# Fitting a nanobody to a bacterial uracil-DNA glycosylase

A protein surface that mixes nonpolar patches with charged side chains and exposed backbone poses a chemical problem: a binder must cover the patches while replacing the hydrogen bonds that polar groups lose when water leaves. The target here was a bacterial type-4 uracil-DNA glycosylase, an enzyme that removes uracil from DNA, and the binder was a nanobody.

Target sequence: MIDLSNKVSTCHKCPLAKMRRHVVFGEGDVNSDILLIGEAPGFHEDQRGKPFVGEAGQLLDKILAAINLNRKNLYITNVLKCRPPKNRDPEPYERAACFPILQKQIEIIKPKYILVLGRIAAHVLLNTSRPLSNLRNRVYRKYGALMVITYHPAALLRNANLKRDTWEDVQVFQKCFSGTYNGDVIDLDNL

Starting nanobody: DVQLVESGGGSVQAGGSLRLSCAASGRDVDFYHMAWFRQAPGKEREFVVAINLKDGSTSYADSVKGRFTISVDNAKDTVYLQMNSLKPEDTAVYYCAASVRDRRTREFHLYWGLGTQVTVSS

Predicted starting complex, target first:
Amino acid sequence: MIDLSNKVSTCHKCPLAKMRRHVVFGEGDVNSDILLIGEAPGFHEDQRGKPFVGEAGQLLDKILAAINLNRKNLYITNVLKCRPPKNRDPEPYERAACFPILQKQIEIIKPKYILVLGRIAAHVLLNTSRPLSNLRNRVYRKYGALMVITYHPAALLRNANLKRDTWEDVQVFQKCFSGTYNGDVIDLDNL
Amino acid sequence: DVQLVESGGGSVQAGGSLRLSCAASGRDVDFYHMAWFRQAPGKEREFVVAINLKDGSTSYADSVKGRFTISVDNAKDTVYLQMNSLKPEDTAVYYCAASVRDRRTREFHLYWGLGTQVTVSS
């Protein structure tokens, strides 16, 4: 993990490298069974070089605490390691340029459980364009892990009506890592 | 219904040149970016170059800057990659990719061609 982080700290694999202040590689326990994947760095993440440190990150910490998780005991990263200008959505080719870094992180961590935060992360990981509302409320198997998809914490800050669905999704995620989930699993590894 | 078809791959000696083409087609879509990626054996797919089809701006990976040039023929809906001063490390399968907006859903998608092999001998 350290060698990959050092290589990525000077990454120029896409045009965002010219606009970022800091690479936001990821943070946490490399040996954790649990991996959280968001979309891209925002303003505060870009300034500090750390994922989920703004208002959305603070809300995420409360959500994790509610399901008995601590960010220190899991790994957190984004699909993109560099901030898009003015927080615009990343272009599909920018996602594709950065995605191999995330694939290597998954291979190193070998998580058993993945929580996917937001539309962009879900679209990249599932290779789909379907609305997030059609992708949540399910458990997937991908990369040898149980994967749950929910709304990004930043979306909850803008629309509190999403909080109920998000709470349901993270409770399903808690059942997964607690070993008590007994529902359907959509197997994406054997397609 | 997006289709990307690459051509122009082949074998060349180090220091030589090749020109790749990517013919793009699609119904009820808008093409926003065209890009080239490459994948060497045992390595991950990596970004090479992109062109913004709306304003013509380009972005190159540092490893190819000054040697590769992307261009567009709007009359033929074709993107070209001129590859000069080729090196053995440029050996890879080259993939055309497109960032495409569906006019109905307004969602962006990424489409890939099947790839074309480029082999550079020392």
């Amino acid at each position: 993990m350290i060698d990959l982080s050092n290589k990525v700290s000077t990454c120029h694999k896409c045009p965002l490298a010219k606009m970022r202040r800091h690479v936001v590689f990821g943070e946490g326990d490399v040996n954790s069974d649990i991996l959280l994947i968001g979309e891209a760095p925002g303003f505060h993440e870009d300034q500090r070089g750390k994922p989920f440190v703004g208002e959305a990150g603070q809300l995420l910490d409360k959500i994790l605490a509610a399901i008995n998780l601590n960010r220190k005991n899991l790994y957190i990263t984004n699909v993109l390691k560099c901030r898009p200008p003015k927080n615009r959505d990343p272009e599909p080719y920018e996602r594709a340029a950065c995605f191999p870094i995330l694939q290597k992180q998954i291979e190193i961590i070998k998580p058993k459980y993945i929580l996917v935060l937001g539309r962009i992360a879900a679209h990249v990981l599932l290779n789909t364009s379907r609305p997030l509302s059609n992708l949540r409320n399910r458990v997937y198997r991908k990369y040898g892990a149980l994967m749950v998809i929910t709304y990004h914490p930043a979306a909850l800050l803008r629309n509190a009506n999403l909080k109920r669905d998000t709470w349901e999704d993270v409770q399903v995620f808690q059942k997964c890592f607690s070993g008590t989930y007994n529902g359907d699993v959509i197997d994406l590894d054997n397609l | 219904d997006v289709q990307l078809v690459e051509s122009g791959g082949g074998s060349v000696q180090a220091g030589g040149s090749l020109r790749l083409s990517c013919a793009a087609s699609g119904r009820d879509v808008d093409f926003y970016h065209m890009a080239w990626f490459r994948q060497a054996p045992g390595k991950e797919r990596e970004f090479v170059v992109a062109i913004n089809l709306k304003d013509g701006s380009t972005s190159y990976a540092d490893s190819v800057k000054g040697r590769f040039t992307i261009s567009v023929d709007n009359a033929k809906d074709t993107v070209y990659l001129q590859m000069n001063s080729l090196k053995p490390e440029d050996t890879a399968v080259y993939y055309c990719a497109a960032s495409v907006r569906d006019r109905r859903t307004r969602e962006f998608h990424l489409y890939w061609g099947l790839g074309t092999q480029v082999t550079v001998s020392s």

Numbering runs sequentially along each chain rather than following an antibody scheme. All structures and outcomes were computed, and none was confirmed by experiment. Each candidate was made from, and compared with, the best design so far, called the working design. Replacements always refer to the nanobody, whose starting sequence could not be placed reliably on the target.

## Candidate 1: A50L

A50L enlarged a CDR2 alanine that had no assignable contacts. Upon this replacement, the complex was predicted to form less readily, and the starting design was kept. The binding mode remained uncertain, so contacts could not explain the result.

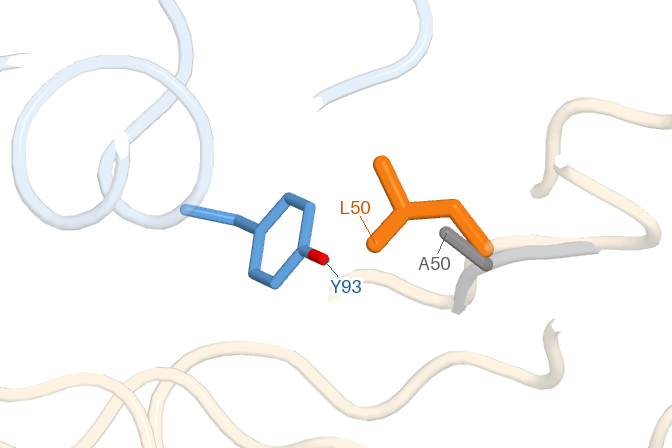
A50L near target Y93, with the old binder overlaid on the new pose, the old side chain gray, the new one orange and target residues blue. These views use one predicted model apiece and draw its polar contacts as dashes; some don't hold up in repeat predictions, and the text doesn't count them.

## Candidate 2: L110K

L110K put a positive charge in place of a CDR3 leucine, also without known partners. The modelled hold on the target became looser, and the lysine was dropped. Again, no dependable arrangement emerged to suggest why.

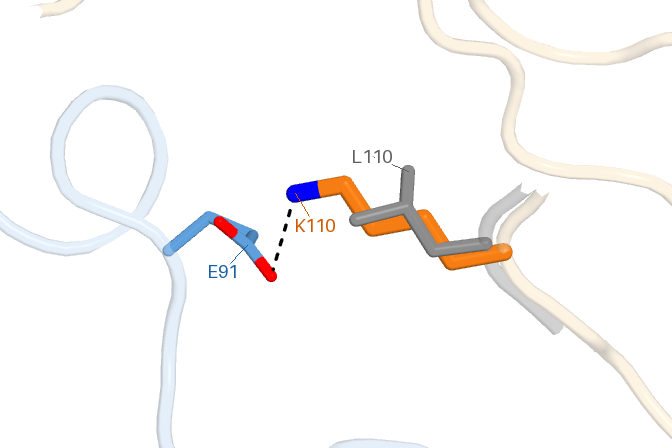
L110K near target E91, with the old binder overlaid on the new pose.

## Candidate 3: S99H

S99H substituted an imidazole ring for a small CDR3 hydroxyl with no established contacts. Given this replacement, the model expected diminished binding, and serine stayed. The nanobody's position was still unresolved, leaving the cause open.

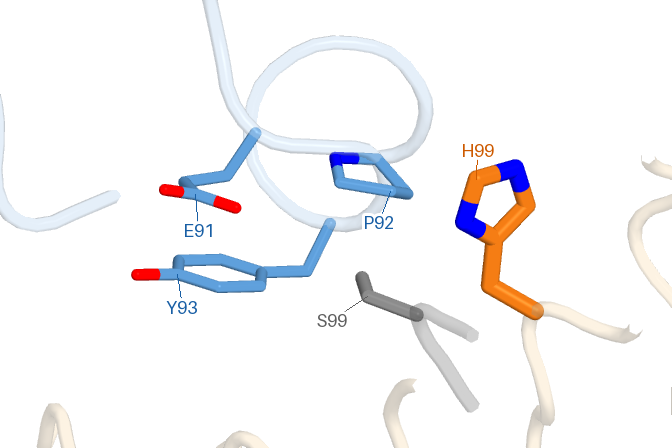
S99H with target E91, P92 and Y93.

## Candidate 4: E107D

E107D shortened an acidic CDR3 side chain, whose partners were unknown, by one methylene. Taken on its own, it appeared to favor binding in the prediction, and this candidate became the working design. The nanobody now had a defined position, with D107 grazing target S129. Since the charge was unchanged, the shorter reach or lower flexibility of aspartate may have helped.

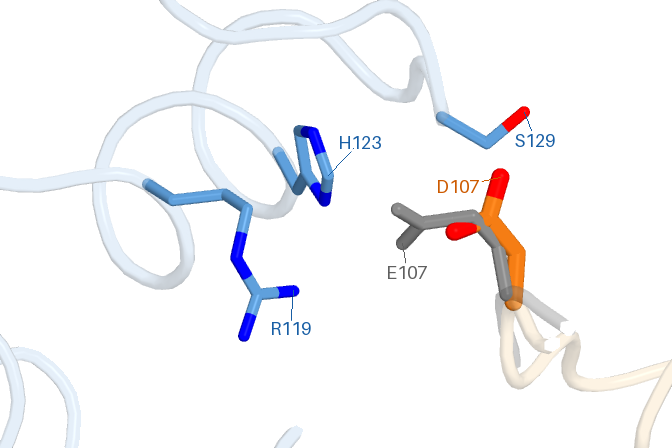
E107D with target R119, H123 and S129.

## Candidate 5: Y32N/A35L/D107T

Y32N/A35L/D107T altered two CDR1 residues and removed the new carboxylate. Y32 had no consistent partner, A35 brushed target Y93, and D107 grazed target S129. Upon these replacements, the complex was predicted to form much less readily, and all were discarded. The defined binding mode disappeared. Crowding near target Y93 or loss of the charge could have contributed, but their effects were not separated.

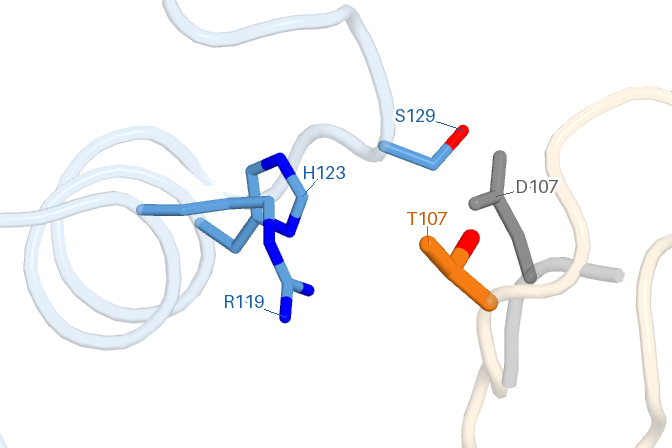
D107T with target R119, H123 and S129.

## Candidate 6: H33Y

H33Y exchanged a CDR1 histidine, which lay against target E91 and Y93, for a larger aromatic residue. The computed hold was looser, so the working design kept histidine. The model could no longer place the nanobody reliably, perhaps because tyrosine fitted poorly in that arrangement.

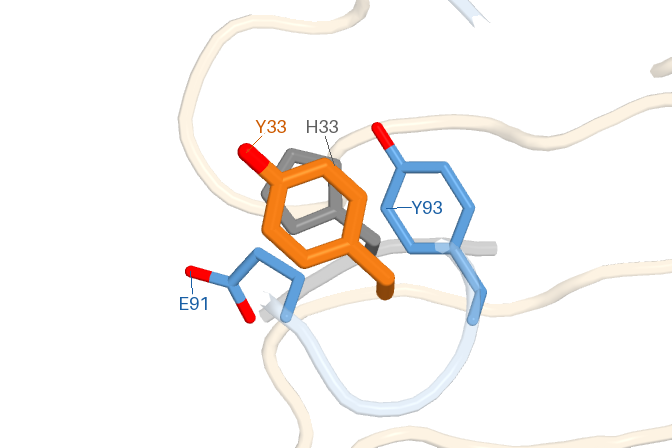
H33Y with target E91 and Y93.

## Candidate 7: H33Y/T105S/F108S

H33Y/T105S/F108S combined the same tyrosine with two serines in CDR3. H33 contacted target E91 and Y93, T105 had no regular partner, and F108 rested on target P92. Given these replacements, the model expected improved binding, and all three were carried forward.

The nanobody settled differently. Y33 hydrogen-bonded to target E91 and leaned on target P92, while S108 bonded to target S129 through both backbone and side chain. S105 remained unengaged. Nanobody F47 traded packing against target K13 for a backbone-to-backbone hydrogen bond with it. S59 left target P15 to bond and pack with target Y93, which F37 no longer touched. Because H33Y alone had been unfavorable, one or both serines probably permitted an arrangement that accommodated the tyrosine.

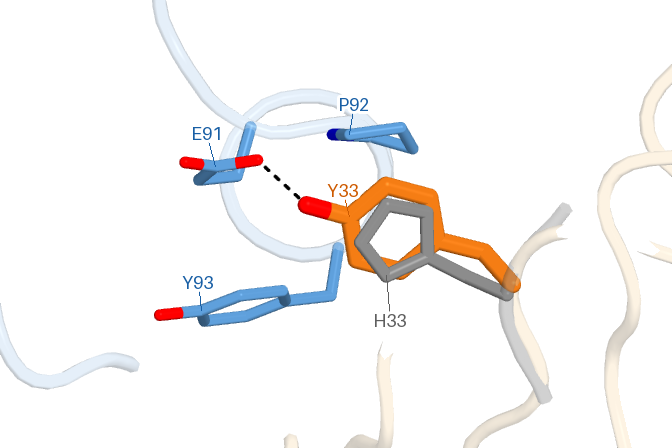
H33Y with target E91, P92 and Y93, with the old binder overlaid on the new pose.

## Candidate 8: Y33E/A50S/S59W

Y33E/A50S/S59W changed three neighbors of one target helix. Y33 engaged target E91 and P92, while A50 and S59 lay against target Y93, the serine also forming a hydrogen bond. Together, the replacements appeared to disfavor binding strongly in the model and were rejected. No reliable placement survived. A glutamate near target E91 might have been repelled, and tryptophan might have crowded target Y93, though neither was tested alone.

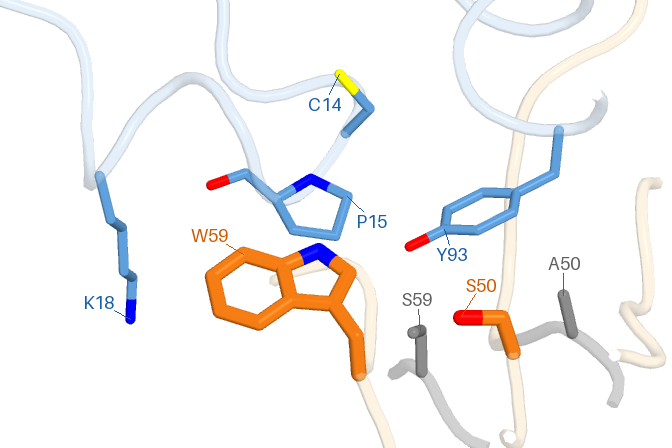
S59W and A50S with target C14, P15, K18 and Y93.

## Candidate 9: S108D/L110M

S108D/L110M changed two CDR3 residues that hydrogen-bonded to a target loop: S108 to target S129, and L110, through its backbone, to target N127. Upon these replacements, the complex was predicted to form less readily, and the working design stood.

Those bonds vanished. D108 now lay against target P92, and M110 against target P92 and Y93. Y33 lost its hydrogen bond and its contact with target P92, and F47 lost its backbone bond to target K13. New packing by Y33, F37 and E44 apparently did not compensate.

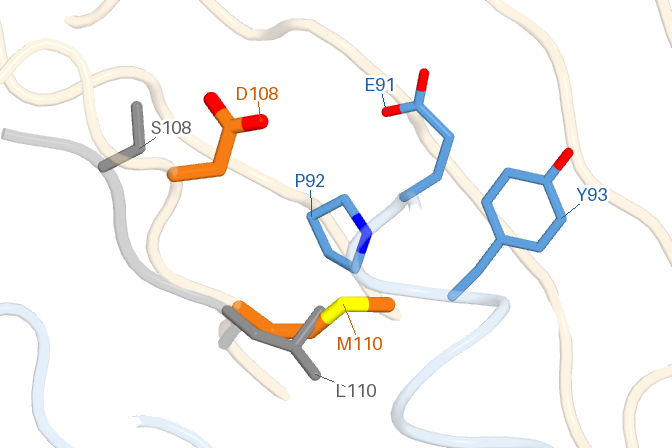
S108D and L110M with target E91, P92 and Y93, with the old binder overlaid on the new pose.

## Candidate 10: S99N

S99N introduced an amide where serine just reached target P92. The predicted hold became tighter, and asparagine joined the working design. N99 touched the proline just as lightly, while Y33 lost its hydrogen bond to target E91 and E44 its packing against target K104. The contacts therefore did not explain the gain.

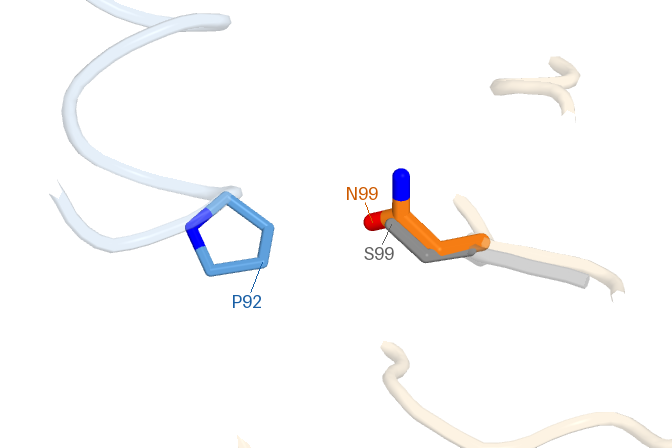
S99N with target P92.

## Candidate 11: S59K/L110F

S59K/L110F lengthened the CDR2 residue beside target Y93 and made aromatic the CDR3 residue whose backbone bonded to target N127. Given this pair, the model expected improved binding, and both were retained. K59 spanned target P15 and Y93, while F110 kept the backbone bond and added contact with target A96. The lysine's methylenes and the phenyl ring plausibly covered more nonpolar surface, although their separate contributions were unknown.

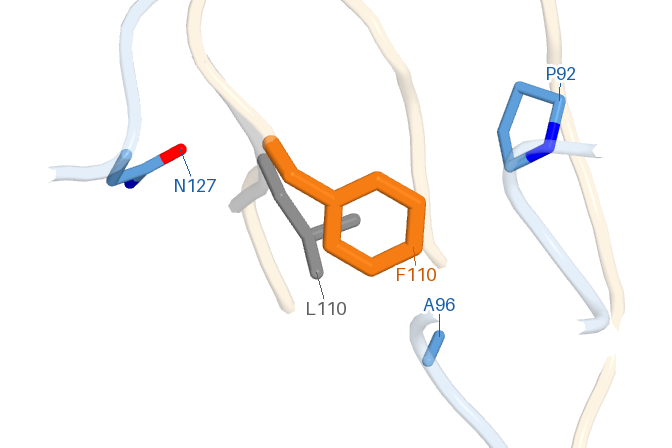
L110F with target P92, A96 and N127.

## Candidate 12: R106G

R106G removed a long, positive CDR3 side chain from a position that only skimmed target S129. Taken on its own, it appeared to favor predicted binding, and glycine was adopted. The marginal contact was unchanged and offered no explanation. Glycine may have let the loop bend more easily beside D107 and S108.

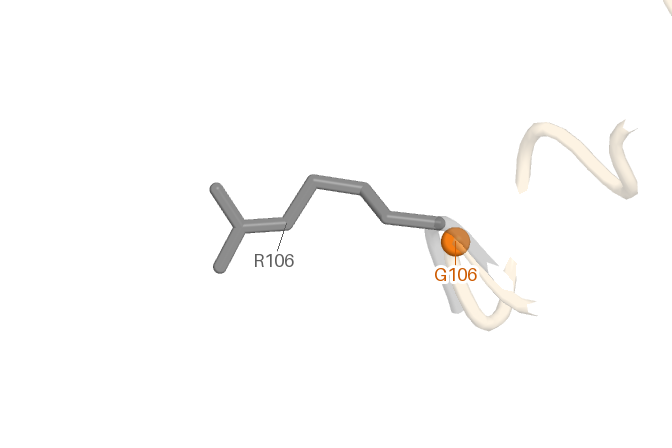
R106G, with no target residue close enough to be drawn.

## Candidate 13: F110W

F110W enlarged the ring that rested on target A96, at the position whose backbone bonded to target N127. Upon this replacement, the complex was predicted to form far less readily, and phenylalanine stayed. W110 preserved both interactions and reached target P92, but nanobody W112 lost contact with target A96. In this loop, the larger ring may have displaced its neighbor.

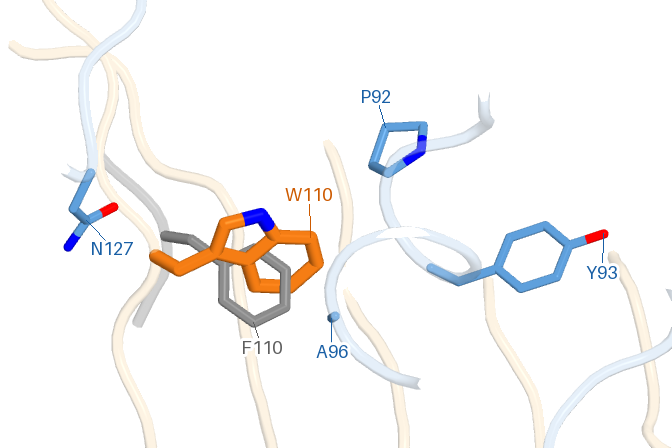
F110W with target P92, Y93, A96 and N127.

## Candidate 14: N99S/G106R/F110W

N99S/G106R/F110W paired that tryptophan with two reversions. N99 and G106 lightly touched target P92 and S129, respectively, and F110 engaged target A96 and N127. The modelled hold was neither appreciably tighter nor looser, so the working design was unchanged.

W110 made the same contacts as in candidate 13, but this time W112 stayed on target A96. R106 skimmed target S129, S99 had no lasting partner, and nanobody E46 lost contact with target K13. The cost of tryptophan thus seemed to depend on the rest of CDR3, and the effects were not additive.

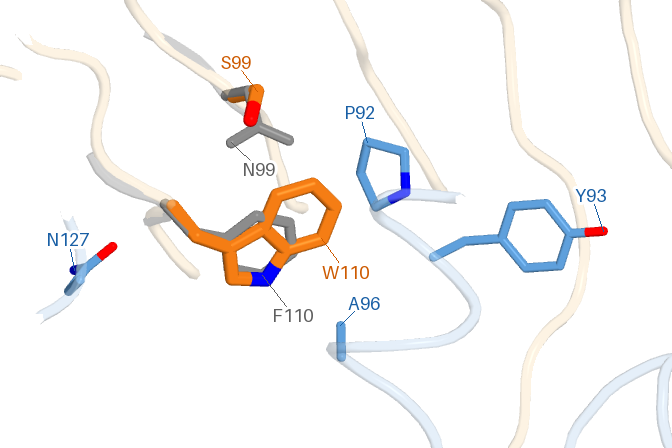
F110W and N99S with target P92, Y93, A96 and N127.

## Candidate 15: H109N

H109N replaced a CDR3 histidine that hydrogen-bonded to the backbone of target N127. Given this replacement, the model expected greatly diminished binding, and histidine was kept. The nanobody lost its defined placement. Asparagine can also form hydrogen bonds, but it may have lacked the reach or shape needed here.

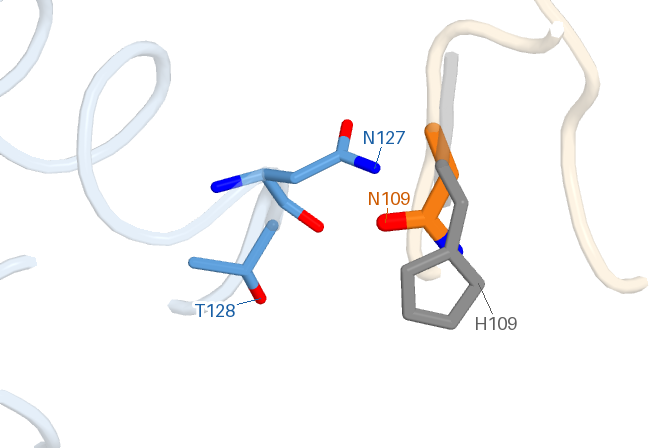
H109N with target N127 and T128.

## Candidate 16: Y33P/S108Y/F110E

Y33P/S108Y/F110E changed three interface residues. Y33 lay against target P92 and Y93, S108 bonded to target S129, and F110 engaged target A96 and N127. Collectively, the replacements appeared to disfavor binding severely in the prediction, and none was kept. The binding mode became uncertain. Removing two rings from nonpolar surface and putting bulk at a close polar contact were plausible causes, but could not be disentangled.

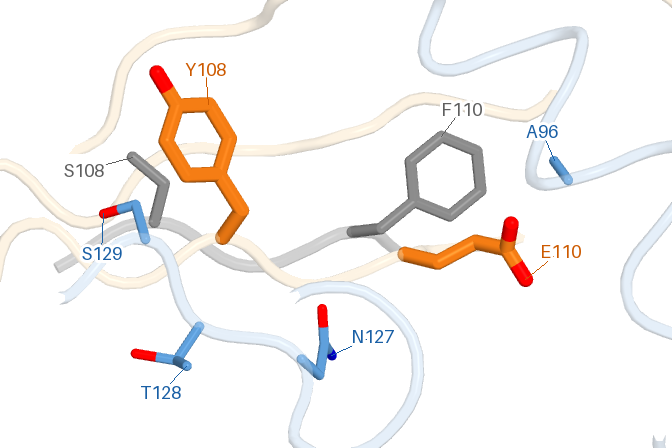
S108Y and F110E with target A96, N127, T128 and S129.

## The resulting design

Candidate 12, carrying H33Y/S59K/S99N/T105S/R106G/E107D/F108S/L110F, was the best overall. It was predicted to bind far better than the start, with a confidently modelled interface.

Final nanobody: DVQLVESGGGSVQAGGSLRLSCAASGRDVDFYYMAWFRQAPGKEREFVVAINLKDGSTKYADSVKGRFTISVDNAKDTVYLQMNSLKPEDTAVYYCAANVRDRRSGDSHFYWGLGTQVTVSS

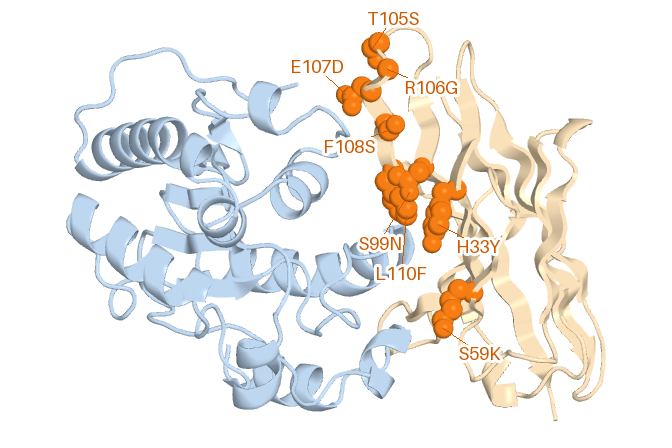
The whole final complex, with the target pale blue, the binder pale orange and side chains that differ from the start as orange spheres.

## What this target wants from a binder

The predictions favored nonpolar cover for target P15, P92, Y93, A96 and A97. Target Y93 was surrounded by nanobody Y33, F37, F47, A50 and K59, and target A96 by F37, F110 and W112. Aromatic rings supplied most of this cover, along with a small residue at 50 and a long side chain at 59.

Along the target loop from N127 to R130, the predictions favored precise polar contacts from CDR3. D107 hydrogen-bonded to target T128 and S129 and formed a salt bridge with target R130. S108 bonded to target S129, while H109 and the backbone of F110 bonded to target N127. Nearby, asparagine at 99 and glycine at 106 were preferred despite making little contact.

The nanobody framework completed the interface. F47 bonded to the backbone of target K13, and acidic E44 and D62 paired with target K104 and K18, respectively, although these positions were never varied.

The predictions argued against asparagine at 109, charge at 110, and combinations that removed the ring at 33, the aspartate at 107 or the serine at 108. Tyrosine at 33 and tryptophan at 110 fared differently depending on the accompanying CDR3 residues, so large rings were best judged together with that loop.